# Editing a minibinder against FlgC

The target was flagellar basal-body rod protein FlgC from the Cyanobacteriota/Melainabacteria group.

Target sequence: MGLNRAMDISVSGIEAQRITMELIASNLANINTTRTVYGGPYRRRVPVLSEKSLSFAEELSRAERKLHGGGVEVTEVVEDSSPFQKVYKPGHPDADEQGFVSLPNVDMSTEMVDLMYSSRLYEANITAFNATKKMMQDTLQLP

Starting binder: DAVREILRNTEQVLPILKKVIDLLEEQAKDSDDDDDDAEKISDDIRDAQQLLADIDRFFRRFKKLWKEEEEKE

Structure prediction before any mutation:
């Protein structure tokens, strides 16, 4: 395994986690958005991670990213199919005939758990990158 | 080039975490301090602040090492 490949793996992991954190922030920013430009409440958005090594590697990569990941990337962003949350707010402009408002299927606790997990993976990738960079500096003869 | 990609991604993460902290603080303003929900939101804010501090510290150390590498070249 070359040092350049180890650095590329760290970069790909960092990019994936940055995108994940962006989606989390967007979900939290829209946690009370009852009406989007496309109609209806905001839906939770989640990243789809993809790897060229197929579905088995996908399962392993979630559990063993610290060992040997092939490149991991976010290939698309999809909406969570979970049902909207309904809250009784009869004075709300978007309330239905029964006084209920449909709110996004975003749960703050879930988003915070995902954020902490993603941040731990982010730090791990930076640590791995720094270790790889130090090894390259010790043997560096190339730009 | 890999170093520049890491710096670019890390620079984008810091404002994301600050935005999350701001959103959590707005939620805390809507809750009473005696509620279980208010206590949970306060814990989430503390956790997010710690994550921001940790990543900011790593970013500053990483950026300093990159600057030294650039001067060498």
């Amino acid at each position: 395994m070359g040092l350049n490949r180890a650095m590329d793996i760290s970069v790909s992991g960092i990019e994936a986690q940055r995108i994940t954190m962006e989606l989390i922030a967007s979900n939290l920013a829209n946690i009370n958005t009852t009406r989007t430009v496309y109609g209806g409440p905001y839906r939770r958005r989640v990243p789809v991670l993809s790897e060229k090594s197929l579905s088995f590697a996908e399962e392993l990569s979630r559990a063993e990213r610290k060992l040997h990941g092939g490149g991991v990337e976010v290939t698309e962003v999809v909406e969570d199919s979970s049902p909207f949350q309904k809250v009784y707010k009869p004075g709300h402009p978007d309330a239905d005939e029964q006084g209920f408002v449909s709110l996004p299927n975003v749960d703050m606790s879930t988003e915070m758990v995902d954020l902490m997990y993603s941040s731990r993976l982010y730090e791990a990738n930076i640590t791995a990158f720094n270790a790889t960079k130090k090894m390259m500096q010790d043997t560096l003869q190339l730009p | 080039d890999a170093v520049r990609e890491i710096l670019r991604n890390t620079e984008q993460v810091l404002p994301i975490l600050k935005k999350v902290i701001d959103l959590l603080e707005e939620q805390a303003k809507d809750s009473d301090d005696d509620d279980d929900d208010a206590e949970k939101i306060s814990d989430d804010i503390r956790d997010a602040q710690q994550l921001l501090a940790d990543i900011d510290r790593f970013f500053r150390r990483f950026k300093k090492l990159w600057k030294e590498e650039e001067e060498k070249e």

All structures were computed, and every statement about binding rests on a prediction for the interface, with nothing measured.

## Around target M112 and R18

The first candidate carried D44F, replacing an aspartate on binder helix 2 that lay against target M112. Predicted binding was about the same as for the starting design, which remained the reference, the best design so far. The ring reached target M108 and S109 as well as M112, while binder K40 lost its hydrogen bond to S109. Covering more surface brought no net benefit.

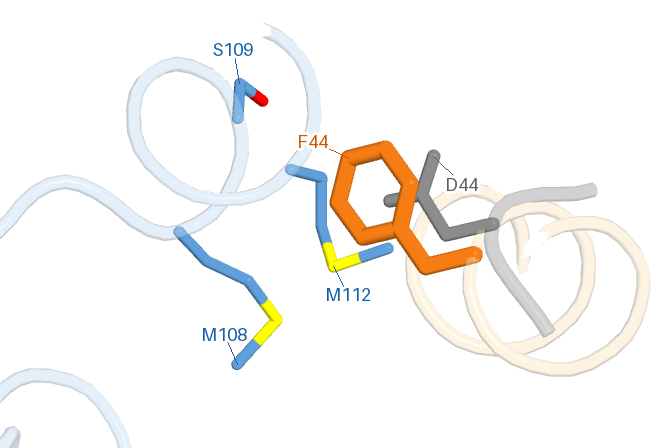
D44F beside target M108, S109 and M112, with the old side chain in gray, the new one in orange and target residues in blue. In every panel, a dashed line is a polar contact in that particular model; the description keeps to bonds found in a majority of the models.

N9M changed a helix 1 asparagine that touched target I14, E15 and R18 and hydrogen-bonded to R18. The modelled interface deteriorated. Methionine kept the same neighbours but lost the hydrogen bond, suggesting that the arginine needed a polar partner here.

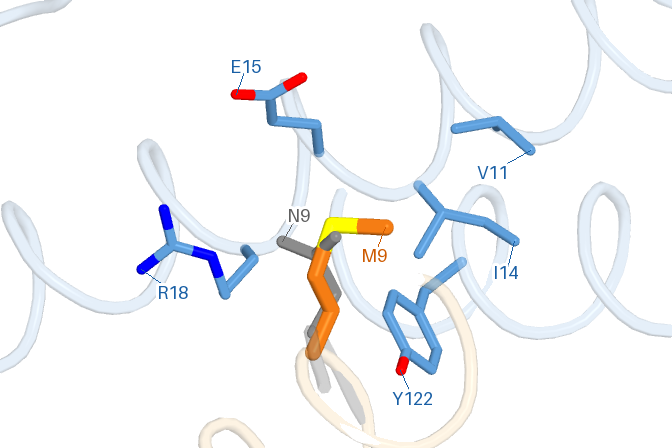
N9M with target V11, I14, E15, R18 and Y122.

Binder L24, on helix 1, rested against target M108 and M112 and was enlarged by L24W. Predicted affinity was far lower, and the binder could no longer be placed reliably. With no trustworthy contacts to inspect, the likeliest explanation was that tryptophan overfilled a space suited to leucine.

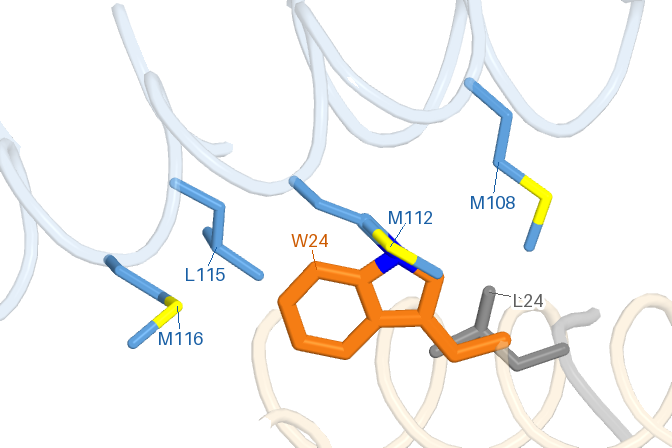
L24W near target M108, M112, L115 and M116.

K40D reversed the charge of the helix 2 lysine that touched and hydrogen-bonded to target S109. The edit was predicted to be harmless, though it offered no gain and was not kept. Aspartate made no lasting contact with the target, so the lysine's bond was apparently dispensable.

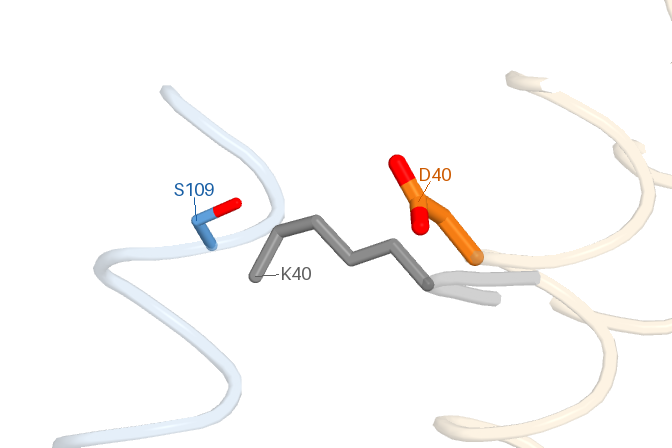
K40D and target S109.

## The middle of the two helices

On helix 1, L17S put a small polar residue in place of a leucine that met target L115. Predicted binding was weaker. The model gave no dependable arrangement for the complex, but serine plausibly left a gap where two nonpolar side chains had shielded each other from water.

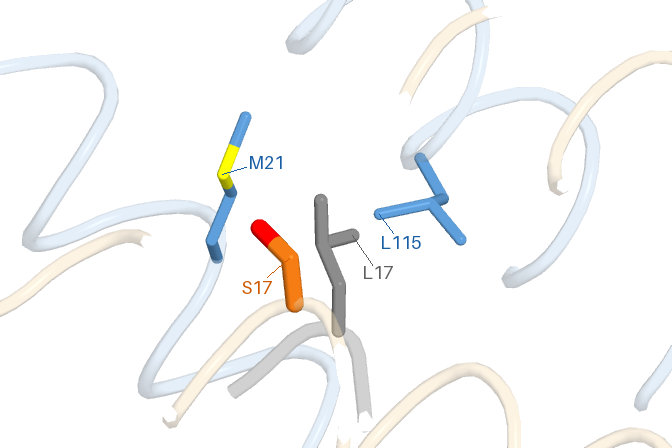
L17S near target M21 and L115.

I55S made a similar change on helix 2, where the isoleucine only grazed target Y122. The modelled interface was essentially unchanged, and the reference stayed. Serine brushed target E123, and binder D54 no longer sat close to that like-charged residue. Losing so marginal a hydrophobic contact seemed to cost little.

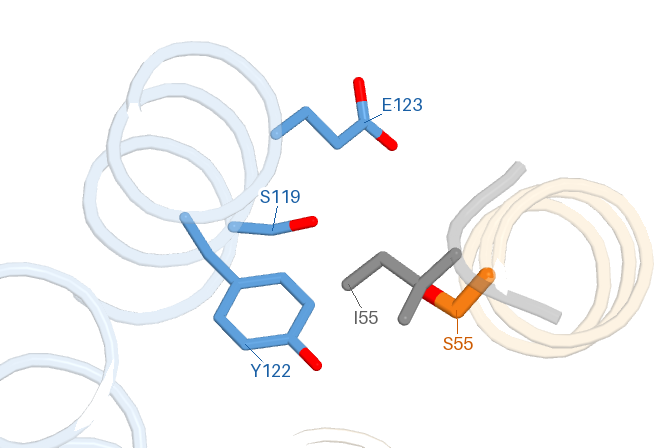
I55S with target S119, Y122 and E123.

Binder Q12 lay alongside target R18 and hydrogen-bonded to it, and Q12N shortened this side chain by one carbon. The edit was predicted to be harmful, and the binder's position became uncertain. Asparagine may have lacked the reach to meet R18, and it also favors helices less than glutamine does.

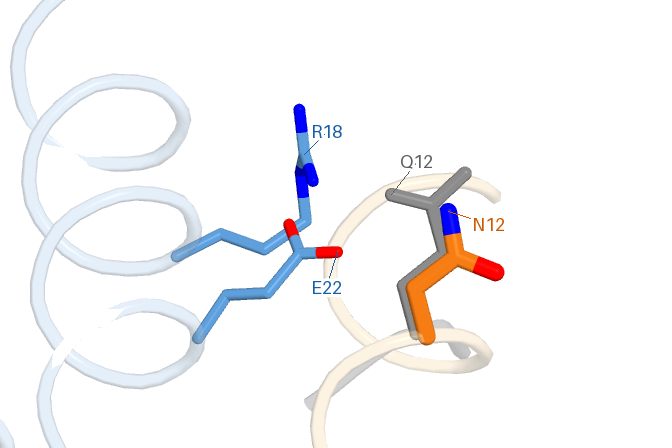
Q12N near target R18 and E22.

One turn further along helix 1, I16N replaced an isoleucine that contacted target M21 and E22. The modelled interface deteriorated sharply, leaving no reliable binding geometry. Isoleucine had probably covered the methionine and the carbon stem of the glutamate, a job for which a polar amide is poorly suited.

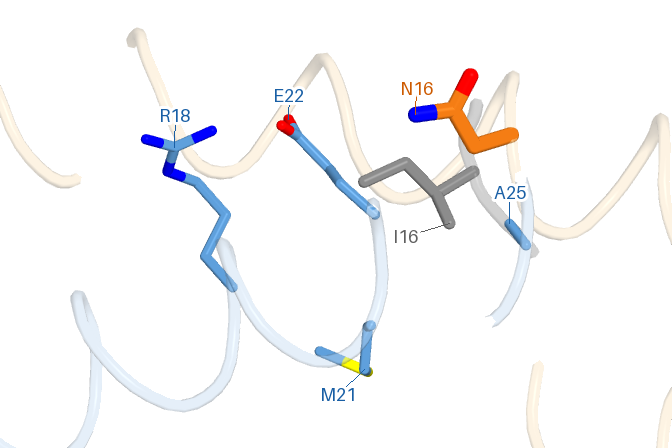
I16N among target R18, M21, E22 and A25.

## Near the binder's termini

A2L lengthened an alanine at the start of helix 1 that touched target F129. Predicted binding was much stronger, and this candidate became the reference. Leucine kept F129 and added target M7 and V11, probably filling a hydrophobic patch that alanine could not span. On helix 2, binder W66 gained a hydrogen bond to target N130 and contact with K133, although binder E5 now sat near the like-charged target E15. The benefit may therefore have involved both helices.

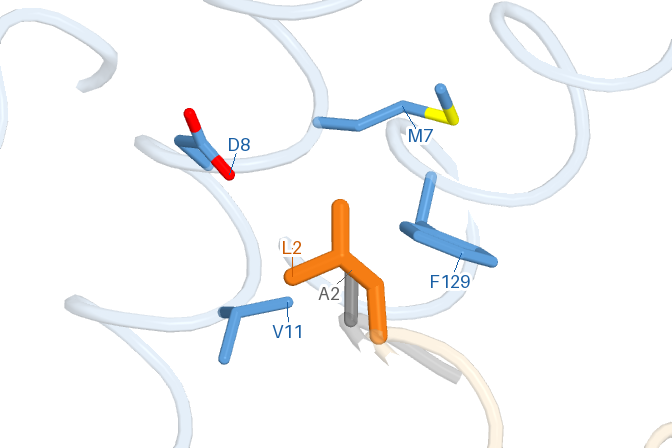
A2L with target M7, D8, V11 and F129.

N9I returned to the binder asparagine that touched target I14 and E15 and bonded to R18. Predicted affinity was lower. Like methionine, isoleucine kept those neighbours without the hydrogen bond. Binder T10 also lost its backbone hydrogen bond with target Y122, and binder V13 lost contact with that ring. The shared loss in both variants pointed to the bond with R18 as the feature worth preserving.

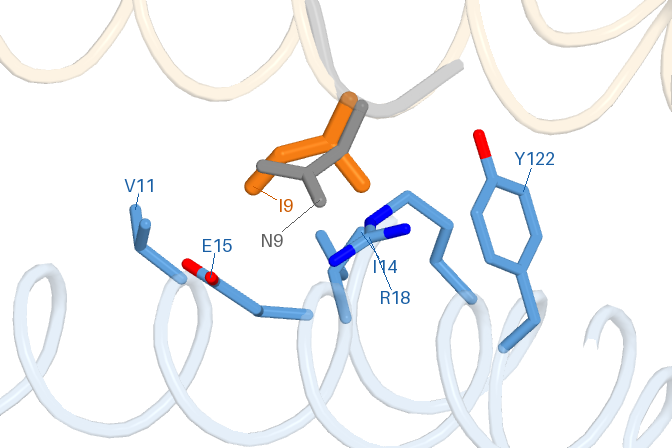
N9I with target V11, I14, E15, R18 and Y122.

Late in helix 2, L65A trimmed a leucine that leaned on target N130 in the new reference. This was predicted to be harmful. Alanine made no consistent target contact, and neighbouring binder W66 lost its hold on target N130 and K133. The leucine may have helped seat this end of the helix.

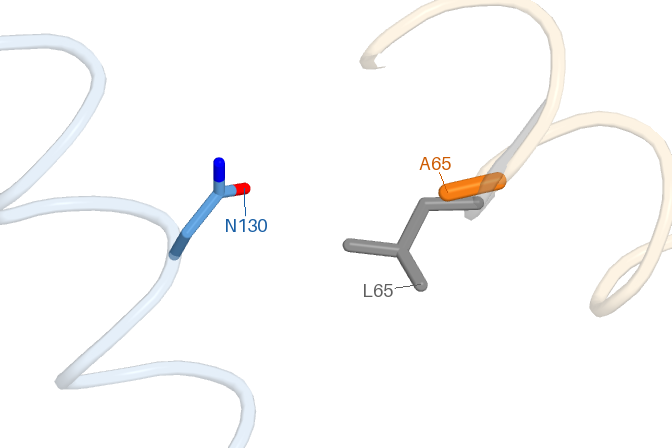
L65A and target N130.

## Along target M108 to E123

D44F was tried again, now alongside L2, with the aspartate still against target M112. This time predicted binding was weaker. Phenylalanine again covered target M108, S109 and M112, but the distant hydrogen bond from binder W66 to target N130 disappeared. A small shift of helix 2 could explain why an edit tolerated in one background was costly in another.

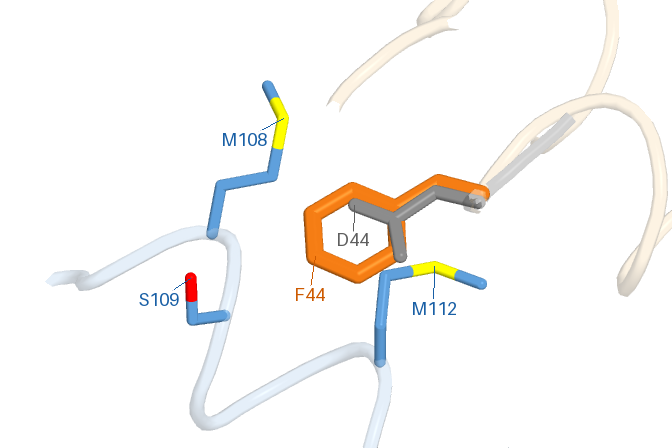
D44F with target M108, S109 and M112.

I55N replaced the binder isoleucine that now lightly touched target S119, Y122 and E123. The modelled interface deteriorated. Asparagine formed a hydrogen bond to S119, and binder F58 and F62 gained contact with target I126, while binder W66 lost target K133. Since serine had been tolerated earlier, polarity alone was an unlikely cause, and these mixed changes gave no clear explanation.

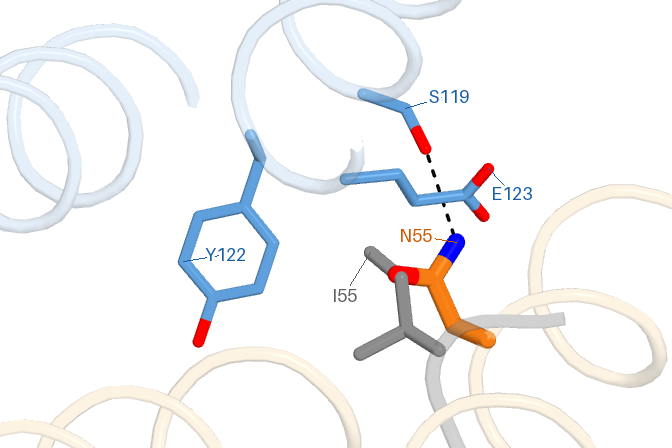
I55N with target S119, Y122 and E123.

D44I offered a different hydrophobic replacement for the binder aspartate beside target M112. Predicted affinity fell steeply, and no convincing complex emerged. Isoleucine branches close to the backbone and may have fitted less easily than phenylalanine. Neither gave any sign that this position needed a nonpolar residue.

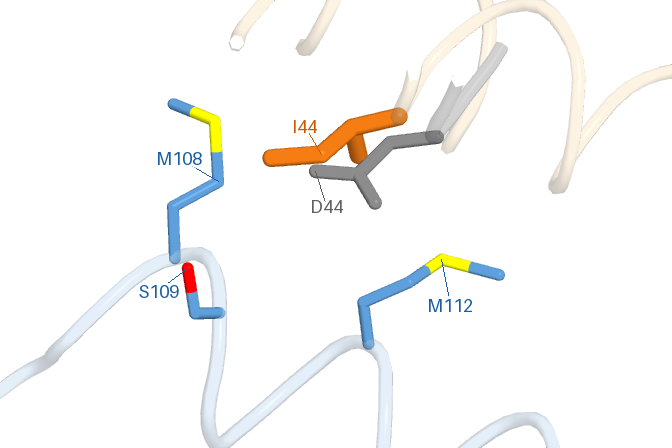
D44I near target M108, S109 and M112.

V20I added one carbon to a helix 1 valine nestled against target A25, L28 and L115. The edit was predicted to be harmful. Isoleucine had the same partners, but binder L51 lost contact with target M116 and binder W66 lost its bond to target N130. The site was probably already full, so extra bulk nudged the binder elsewhere.

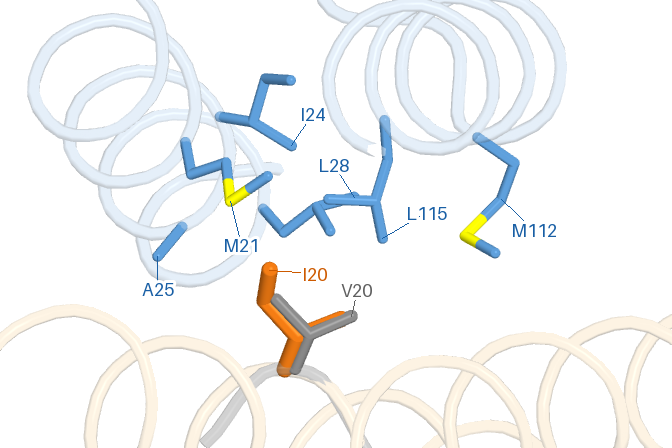
V20I among target M21, I24, A25, L28, M112 and L115.

Q27L changed a glutamine at the far end of helix 1 that touched target M108. Predicted binding was weaker than for the reference, which still carried only A2L. Leucine retained M108 and added target I31, so the contacts did not account for the decline.

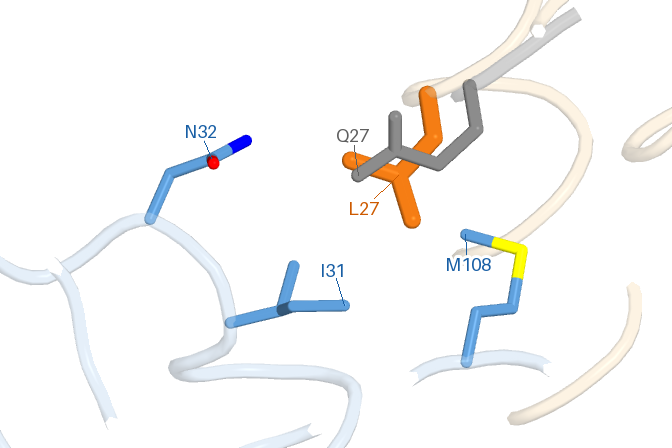
Q27L with target I31, N32 and M108.

## The central surface and its rim

Binder V13 sat among target R18, M21 and Y122, and V13I extended it by one carbon. The modelled interface improved, and the edit joined A2L in the reference. Isoleucine kept the same partners and probably filled the space between them more completely. Elsewhere, binder F62 gained target I126 and binder E5 was no longer near target E15. Binder T10 lost its backbone bond with target Y122 and binder E69 its salt bridge with target K133, so neither appeared essential.

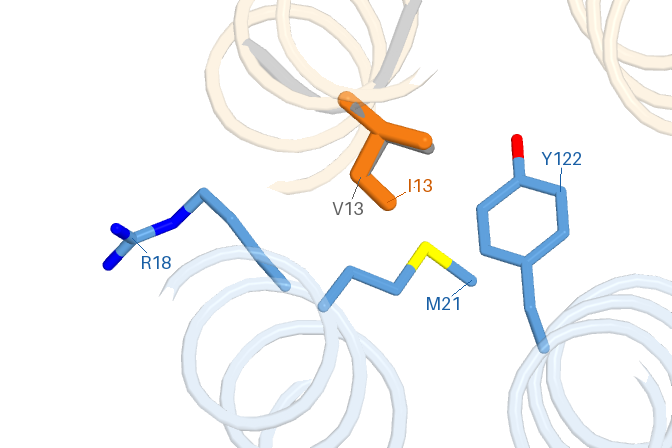
V13I with target R18, M21 and Y122.

L51I moved the branch point of a helix 2 leucine that contacted target L115, M116 and S119. The edit was predicted to be helpful and was carried into the reference. Isoleucine met the same residues, while binder R8 came near the like-charged target R18 and binder W66 lost contact with target K134. Those changes did not explain the gain, which may have come from a better local fit.

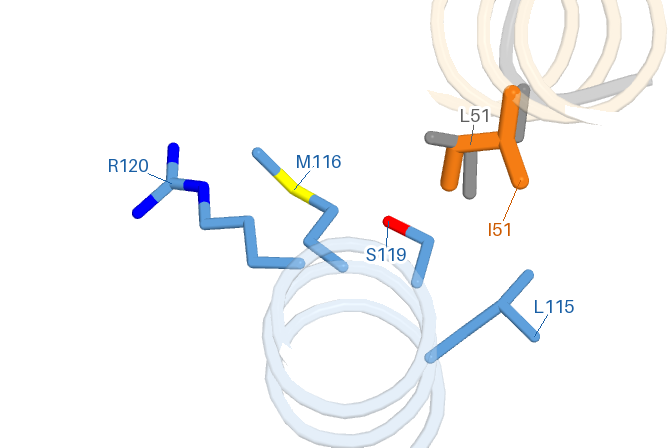
L51I with target L115, M116, S119 and R120.

Q27L was repeated on this reference, where the glutamine still touched target M108. Predicted affinity stayed about level, and the edit was not retained. Leucine again contacted target I31 and M108, but in neither background did the added hydrophobic contact pay off.

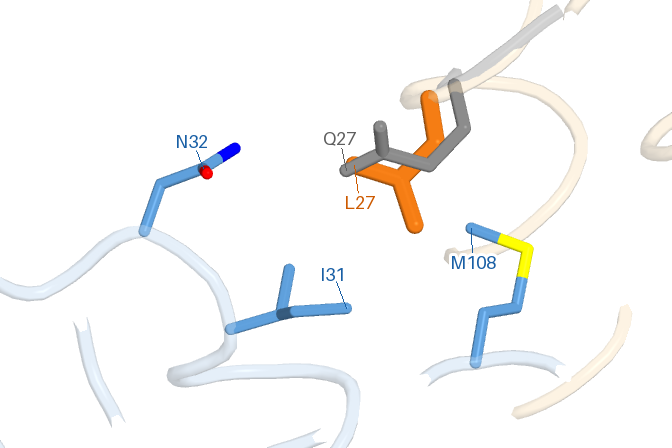
Q27L beside target I31, N32 and M108.

## What FlgC wants from a binder

The best design carried A2L/V13I/L51I. Its interface was modelled with confidence, and its predicted binding was far stronger than that of the starting design.

Final binder: DLVREILRNTEQILPILKKVIDLLEEQAKDSDDDDDDAEKISDDIRDAQQILADIDRFFRRFKKLWKEEEEKE

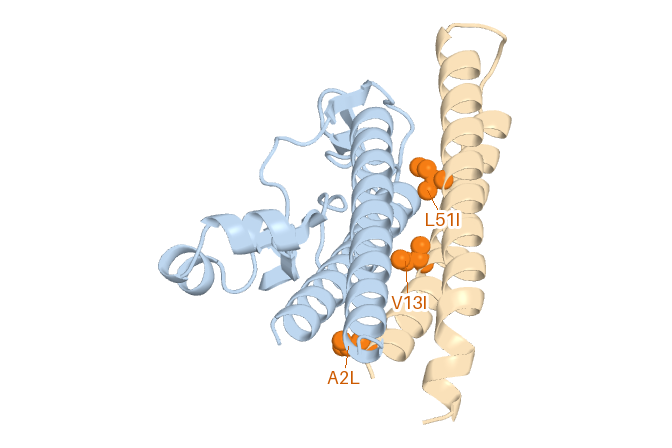
The final complex, with the target in pale blue, the binder in pale orange and the side chains that differ from the start as orange spheres.

The predictions favored a stripe of well-sized nonpolar side chains along binder helix 1. Leucine at position 2, reaching target M7, V11 and F129, brought the largest gain. Isoleucine suited position 13, between target R18, M21 and Y122. Binder I16, L17, V20 and L24 continued the stripe across target M21, L115, A25, L28, M108 and M112. Polar replacements at 16 or 17 and extra bulk at 20 or 24 were disfavored.

Beside this stripe, the predictions favored polar partners for target R18: asparagine at binder position 9 and glutamine at 12. Hydrophobic residues at 9 and a shorter amide at 12 were best avoided.

On helix 2, the models preferred isoleucine at 51, against target L115, M116 and S119, and leucine over alanine at 65. Binder F58, F62 and W66 covered the target from E123 to Q137, though they were never edited. Position 40 tolerated charge reversal, and position 55 tolerated serine in the starting design but not asparagine later. Hydrophobic replacements at 27 and 44 offered nothing and sometimes hurt. Overall, the predictions favored filling the existing hydrophobic surface to the right size and shape while keeping the hydrogen bonds to target R18.